# Substitutions in an antibody Fv against a DjlA N-terminal domain-containing protein

The target is a co-chaperone DjlA N-terminal domain-containing protein from Gammaproteobacteria.

Target sequence: MGLFTVSKAPSSSDSFTKQEAFLGIALATSAVDGTIDESEAKGIFAYLLQMRMFDGYTDRQMSDIFKKLVTVLENEGVGGLVAIAKSSLPSEVWETAFACAVDIALADGVIEDSEKALLEELQEVLEVSDEIGAKILEVILIKNSG

Starting Fv, numbered sequentially along each chain: VH: QVQLQESGPGLVKPSETLSLTCTVSGFSVSKYAVHWVRQAPGKGLEWLGVIFVLGTKRYNTPFTSRLTISVDTSKNQFSLKLSSVTAADTAVYYCARDSDYYLDHWGQGTLVTVSS VL: EIVLTQSPDFQSVTPKEKVTITCRASQSVGSLLHWYQQKPDQSPKLLIKHASTLESGIPSRFSGSGSGTDFTLTINSLEAEDAATYYCQQRYYRPWTFGQGTKLEIK

The predicted pose of the binder on its target:
């Protein structure tokens, strides 16, 4: 099955593909204030396109997914986007999704208060233990200090 | 400066609903989770629950059927409702701001007595 | 649920003495253990975060140590204003429980 989609706003029973859900989680920290601009989204695309799960995806496909996710963001807010995305992710990649969200939020090696609060909530929603969450944060901060 | 202030009725009758507000200033309600903690007279601290910035709520297990935590962003207020109260719910109730997995600022607390 | 057991429950202490309070968790909480001070008729105040990091504005006579299941709060030269009840809290698994408290009184 490709990237999906529905022709209208998703209901609570609609689902994302794994890639859609992952991009939704990745966008969440950048969209904490309710909006995300195009240049932020393109940077996130470049980051995610390096992952094996996005093999064969083009910038055009990522942009199409982004448009779907913006519609969900407008209709359901960031909280709704995260809930739909989590319900669509296999449990074995919940920690992976959290790690990507942390990496994106800390790209410049600095974390804003609103991003800390969202990451804490994402950790809870994605059921990432505080031990694993702390390890992920520490490693990403180390990676980004260079 | 960061401030939190609890308010509500000091006396609630058994079987009724306890309702409290926590008015905050010095930070945005959209940027920090807020916890509720209570302390029965002469006793220790008991964690009640949390509301996170996107509205995710988590409650301590004994309270899941009776406790509701919410936020009104237009008023910079958090709210707690505890239904079907008994004398065991008599306590000082605190709201506290979550920062990086710890509670860095606490309100002054408000005593609620459950009595006929 | 993770139970935090503090020791002692109560201690009467002399100013300038070193005071040690322990907190033992029923299972590992890593370093996600915080200490709060509550003076009489006041709300709790954060002292030590993440087991060993001193909160800004807290006197350097306070220190914390430990990881896993065994944690210690130390007051190296007790002052009269340190008379309070001290609580540990874990943030590892919900519910995020507190210890039962340790009350310090000044002789």
């Amino acid at each position: 099955m490709g990237l999906f989609t529905v022709s209208k706003a998703p209901s609570s029973s609609d689902s994302f593909t794994k890639q859609e859900a992952f991009l939704g989680i990745a966008l969440a920290t950048s969209a904490v204030d309710g909006t995300i601009d195009e240049s932020e989204a393109k940077g996130i695309f470049a980051y995610l396109l390096q992952m094996r799960m996005f093999d064969g995806y083009t910038d055009r496909q990522m942009s199409d997914i982004f448009k779907k996710l913006v519609t969900v963001l407008e209709n359901e807010g960031v909280g709704g986007l995260v809930a739909i995305a989590k319900s669509s992710l296999p449990s074995e990649v919940w920690e992976t999704a959290f790690a990507c969200a942390v990496d994106i939020a800390l790209a410049d090696g600095v974390i804003e208060d609103s991003e800390k609060a969202l990451l804490e909530e994402l950790q809870e929603v994605l059921e990432v233990s505080d031990e694993i969450g702390a390890k992920i944060l520490e490693v990403i901060l180390i990676k980004n200090s260079g | 400066q960061v401030q939190l202030q609890e308010s509500g009725p000091g006396l609630v009758k058994p079987s009724e609903t306890l309702s409290l507000t926590c008015t905050v200033s010095g930070f945005s309600v959209s940027k920090y989770a807020v916890h509720w903690v209570r302390q029965a007279p002469g006793k220790g601290l008991e964690w009640l629950g949390v509301i996170f910035v996107l509205g995710t709520k988590r409650y301590n297990t004994p309270f899941t059927s009776r406790l509701t935590i919410s936020v009104d962003t237009s008023k910079n207020q958090f709210s707690l409702k505890l239904s079907s109260v008994t004398a065991a719910d008599t306590a000082v109730y605190y709201c506290a701001r979550d920062s990086d997995y710890y509670l860095d600022h606490w309100g002054q607390g408000t005593l609620v007595t459950v009595s006929s | 649920e993770i139970v935090l057991t503090q020791s002692p429950d109560f201690q009467s202490v002399t100013p300038k003495e070193k005071v040690t309070i322990t907190c033992r968790a029923s299972q590992s909480v890593g370093s996600l253990l915080h200490w709060y001070q509550q003076k009489p008729d006041q709300s709790p105040k954060l002292l030590i975060k993440h087991a060993s990091t001193l909160e800004s504005g807290i006197p350097s006579r306070f220190s914390g140590s430990g990881s896993g299941t065994d944690f210690t709060l130390t007051i190296n030269s007790l002052e009269a204003e340190d008379a309070a009840t001290y609580y540990c809290q874990q943030r590892y698994y919900r519910p995020w429980t507190f210890g039962q408290g340790t009350k310090l009184e000044i002789k």

All structures and binding effects here are computed predictions that experiments would have to confirm.

## Candidate 1

After VH A33I+F52Y, the predicted affinity is much higher than that of the starting design. VH A33 makes no consistent contact, whereas the longer isoleucine reaches A117 and E120 on a target helix. VH Y52 lies against target E120, E121 and E124, just as the phenylalanine does. The added packing at VH 33 is the visible difference, but neither substitution is tested alone. Both go forward in the running best.

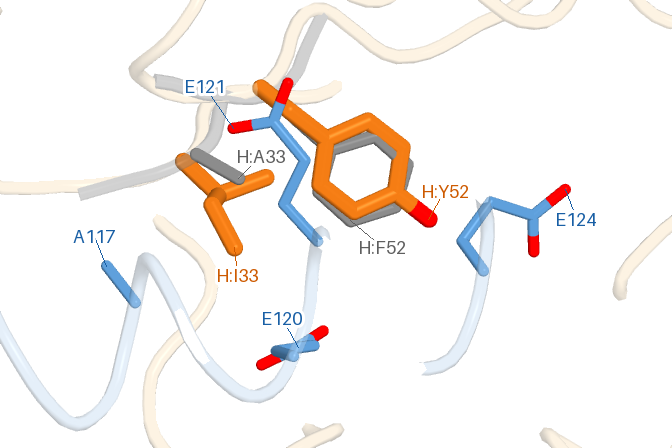
VH A33I+F52Y beside target A117, E120, E121 and E124, with old side chains gray, new ones orange and target residues blue. Dashes in these pictures mark polar contacts in a single prediction; the text counts only contacts that most of the models share.

## Candidate 2

Predicted affinity following VH Y32K+Y52R + VL R91K turns out far lower. In the running best, VH Y32 rests on target D113, VH Y52 covers the helix glutamates, and VL R91 forms a salt bridge with target E120. The variant cannot be placed reliably, so its contacts are unknown. Adding positive charge apparently does not suffice, even on this acidic surface.

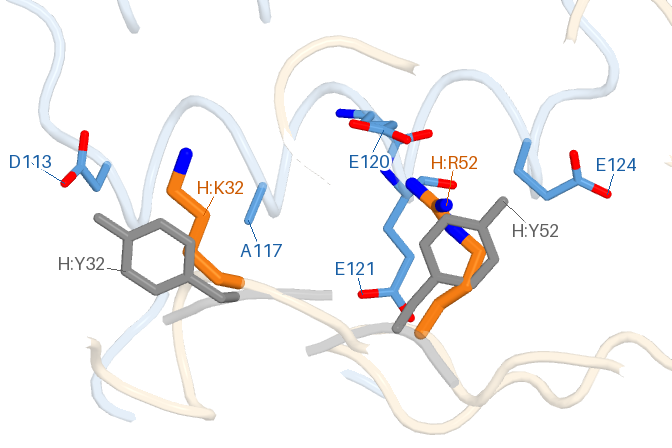
VH Y32K+Y52R laid onto the earlier pose, near target D113, E120, E121 and E124.

## Candidate 3

With VH V53Y + VL Y92H+R94Y, modelled binding deteriorates sharply relative to the running best. No dependable pose emerges. VH V53 sits against target A117 and L118, where a tyrosine may be too bulky, and replacing VL R94 removes the charge that pairs with target E124. VL Y92 only grazes the target and seems to have less to lose.

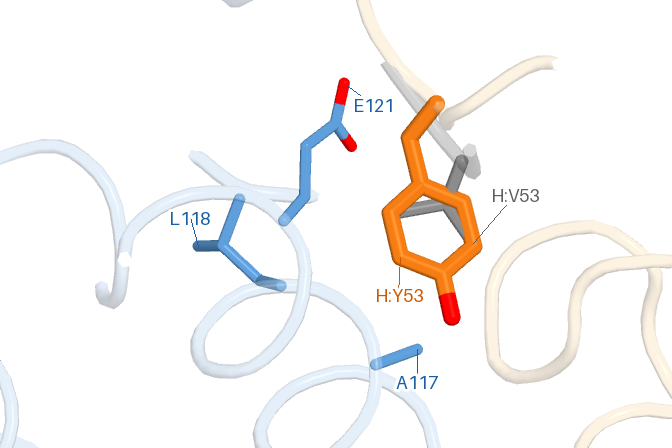
VH V53Y superimposed on the earlier pose, with target A117, L118 and E121.

## Candidate 4

Introducing VH V53I+S99L increases the predicted affinity. VH I53 keeps the valine's packing against target A117 and L118 and its backbone hydrogen bond to target E121. VH L99 reaches target D113, where the serine has no lasting contact, and the unchanged VH L54 now also meets target V82. Modestly larger aliphatic side chains plausibly fill the interface better, though the credit cannot be divided. This becomes the running best.

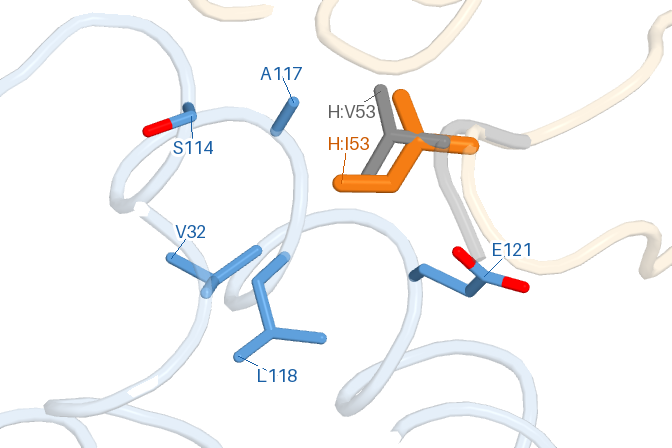
VH V53I among target V32, S114, A117, L118 and E121.

## Candidate 5

After VH L54K + VL Y92N, the computed affinity is much lower. VH L54 occupies a nonpolar patch formed by target V78, G79, V82 and L118. The lysine leaves it for target A117 and E121, probably because burying a charge there is costly.

The pose shifts, separating VH K31 from target S114 and VH Y32 from target D113. New hydrogen bonds, including those from VH K54 to target L3 and from VL N92 to target D130 and E131, evidently do not compensate.

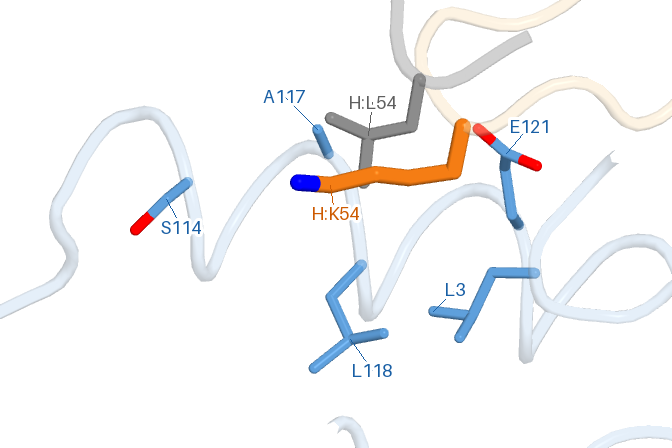
VH L54K with the old binder laid onto the new pose, near target L3, A117, L118 and E121.

## Candidate 6

Modelled affinity following VH I33E+L54F turns out far lower. The Fv adopts a different pose: VH E33 gives up the isoleucine's packing against target A117 and E120 for a salt bridge with target R52, and VH F54 finds no stable partner. In the original pose, the glutamate would probably be repelled by target E120, and the ring may fit the leucine's patch poorly.

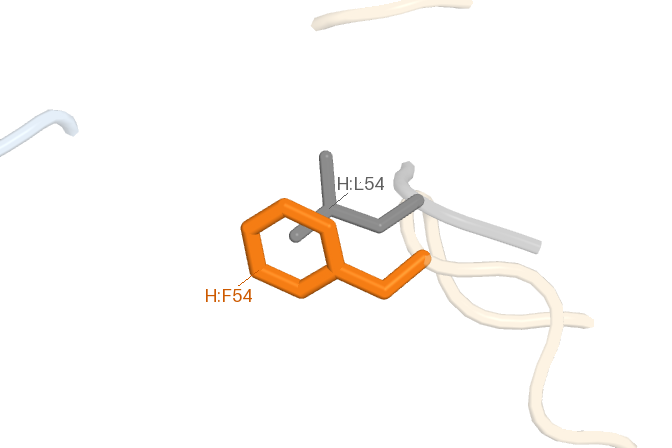
VH L54F with the old binder laid onto the new pose and no target residue close enough to draw.

## Candidate 7

For VH Y52K+L54N, predicted binding falls far below the running best. The complex is too uncertain for new contacts to be assigned. The substitutions remove the ring lying over target E120, E121 and E124 and the leucine in the nonpolar patch, so lost packing is a reasonable inference.

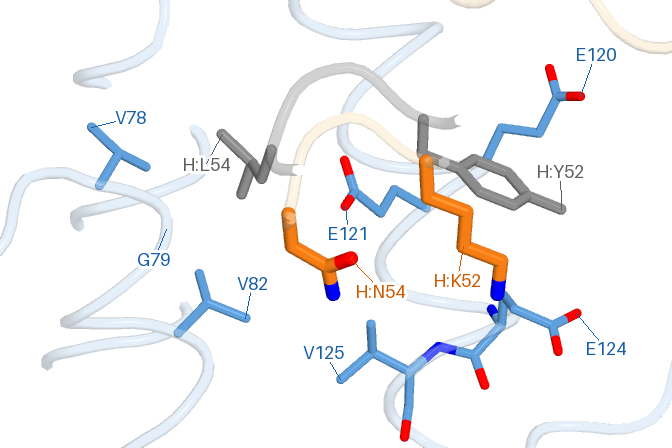
VH Y52K+L54N laid onto the earlier pose, beside target V78, V82, E120, E121 and E124.

## Candidate 8

Introducing VH L54H+L99N greatly decreases the expected affinity. Again there is no trustworthy pose. Polar residues replace the leucines that meet the target's nonpolar patch and its D113. This fits an aliphatic preference at VH 54, although the substitution at VH 99 may contribute.

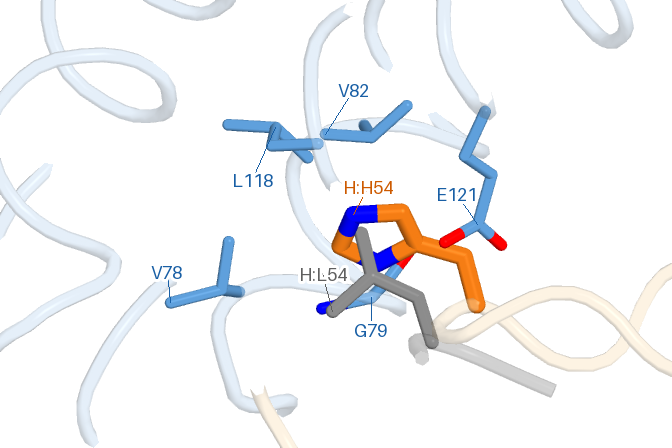
VH L54H overlaid on the earlier pose, with target V78, G79, V82, L118 and E121.

## Candidate 9

After VH D98G + VL Y93F, the predicted affinity is about the same. Glycine removes a negative charge close to target E120, VH L99 gains contact with target K116 and A117, and VH D100 forms a salt bridge with that lysine. Against this, VH Y101 loses its backbone hydrogen bond to target E120. VL 93 only brushes the target around D130 with either ring. The gains and losses may cancel, and neither substitution is kept.

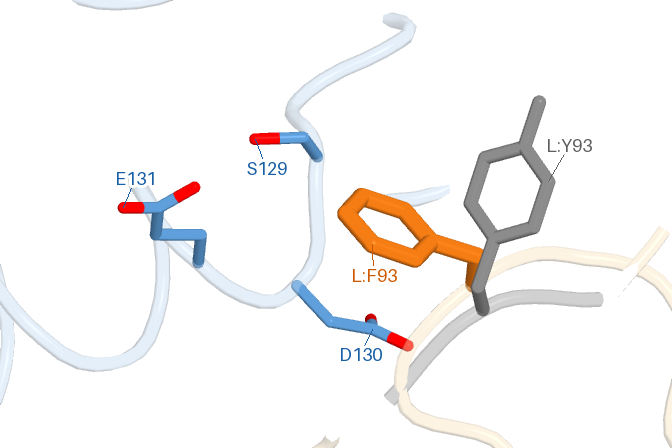
VL Y93F near target S129, D130 and E131.

## Candidate 10

Computed affinity following VH Y32K+T56N + VL R91H turns out much lower. VH K32 trades the tyrosine's hydrogen bond with target D113 for a salt bridge. VH N56 still hydrogen-bonds to target E121, but loses the threonine's backbone bond and its packing against target E121 and V125. VL H91 abandons the salt bridge to target E120 and merely skims target D130. These losses appear to outweigh the new ion pair.

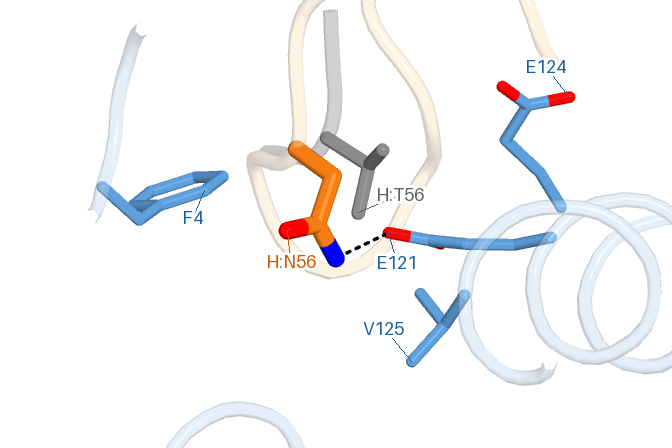
VH T56N with target F4, E121, E124 and V125.

## Candidate 11

With VH I53L+D98N + VL R94W, predicted binding deteriorates greatly relative to the running best. VH N98 replaces a like-charge approach to target E120 with a hydrogen bond, which looks favorable. However, VH L53 loses target L118, VL W94 cannot keep the salt bridge to target E124, and VL R91 switches from target E120 to D130. Poorer packing and lost charge pairing along the helix could both be responsible.

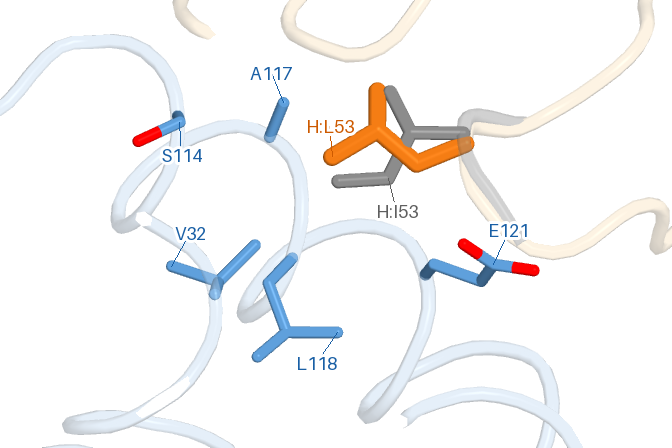
VH I53L among target V32, S114, A117, L118 and E121.

## Candidate 12

Introducing VH Y101T + VL R94W sharply decreases the modelled affinity. Neither new side chain engages the target consistently, so the tyrosine's hold on target E120 and Q123 disappears along with the arginine's bridge to target E124. The pose shifts, and despite some new contacts, VH I33 parts from target E120 and VH Y52 from target E124. VL R94W also occurs in candidate 11, which makes it suspect without isolating it.

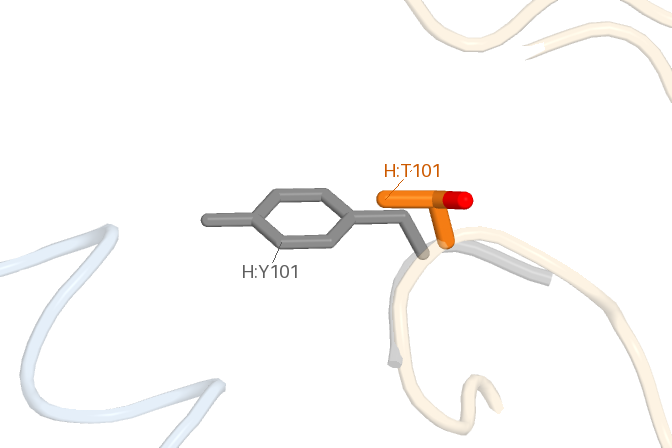
VH Y101T with the old binder laid onto the new pose and no target residue within drawing distance.

## Candidate 13

After VH Y52G+L99D + VL R91Y, the expected affinity is far lower. With no credible placement, only the old contacts offer clues. Glycine strips away the ring covering the helix glutamates, aspartate would bring a like charge toward target D113, and tyrosine cannot form the salt bridge to target E120.

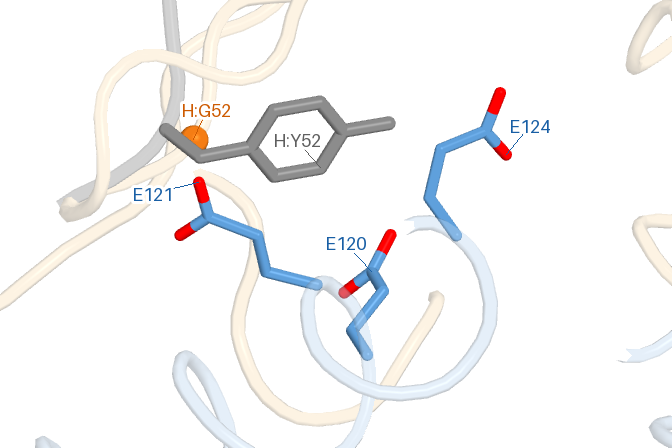
VH Y52G beside target E120, E121 and E124.

## Candidate 14

Predicted affinity following VH K31T+T56L+R58H turns out much lower. VH T31 preserves the contact with target S114. VH L56 keeps the backbone hydrogen bond to target E121 but has no hydroxyl for the side-chain bond, and its packing moves from target V125 to E124. VH H58 scarcely reaches target E124, losing the arginine's salt bridge, and VH Y101 loses its backbone bond to target E120. Weaker polar pairing with these glutamates is the likely cost.

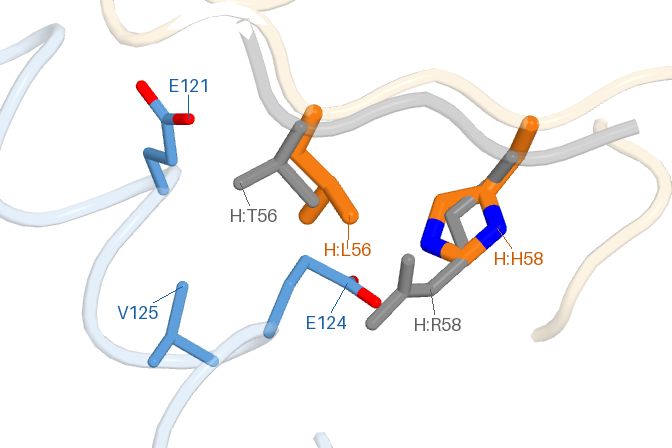
VH T56L+R58H next to target E121, E124 and V125.

## Candidate 15

With VH L54I+Y101K + VL Y93R, predicted binding improves relative to the running best. VH I54 retains all the leucine's contacts, including the nonpolar patch. VH K101 loses the backbone bond to target E120 but still lies against it, still hydrogen-bonds to target Q123, and adds a salt bridge to target D130. VL R93 has no persistent contact, where the tyrosine grazes target D130. The new bridge is a plausible source of the gain, though it is not isolated. All three substitutions are kept.

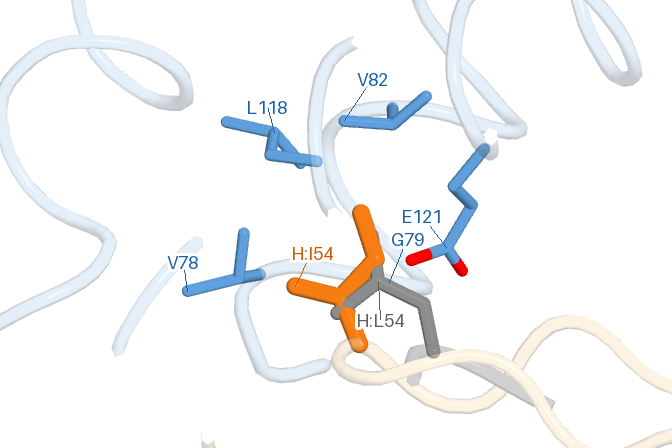
VH L54I against target V78, G79, V82, L118 and E121.

## The resulting design

Candidate 15 is the overall best, carrying VH A33I+F52Y+V53I+L54I+S99L+Y101K + VL Y93R. Its interface is modelled with confidence, and it is predicted to bind far better than the starting Fv.

Final sequence: VH: QVQLQESGPGLVKPSETLSLTCTVSGFSVSKYIVHWVRQAPGKGLEWLGVIYIIGTKRYNTPFTSRLTISVDTSKNQFSLKLSSVTAADTAVYYCARDLDKYLDHWGQGTLVTVSS VL: EIVLTQSPDFQSVTPKEKVTITCRASQSVGSLLHWYQQKPDQSPKLLIKHASTLESGIPSRFSGSGSGTDFTLTINSLEAEDAATYYCQQRYRRPWTFGQGTKLEIK

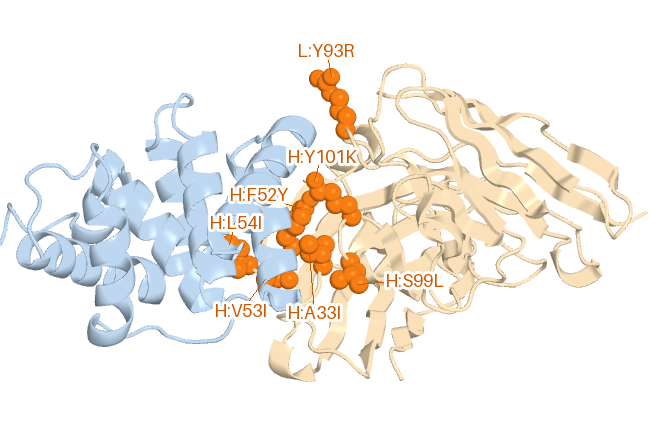
The whole final complex, with the target pale blue, the binder pale orange and side chains that differ from the start as orange spheres.

## What this target wants from a binder

The predictions favor close packing along the target helix from D113 to V125, with specific partners for its glutamates. Every candidate combines substitutions, so preferences at single positions remain inferences.

For packing, they favor isoleucine at VH 33 and VH 53 around target A117, leucine or isoleucine at VH 54 in the patch of target V78, G79, V82 and L118, and tyrosine at VH 52 over the glutamates.

For polar contacts, they favor VH Y32 at target D113, VH T56 and the neighboring loop backbone at target E121, VL R91 at target E120, and VH R58 with VL R94 at target E124. VH 101 suits a side chain long enough to hydrogen-bond to target Q123, and lysine there also reaches target D130.

The predictions argue against polar, charged or aromatic residues at VH 54, losing the ring at VH 52, adding acids at VH 33 or VH 99, and replacing VH T56 or the salt-bridging arginines. Extra positive charge appears useful where it reaches a carboxylate while leaving the existing packing and salt bridges intact.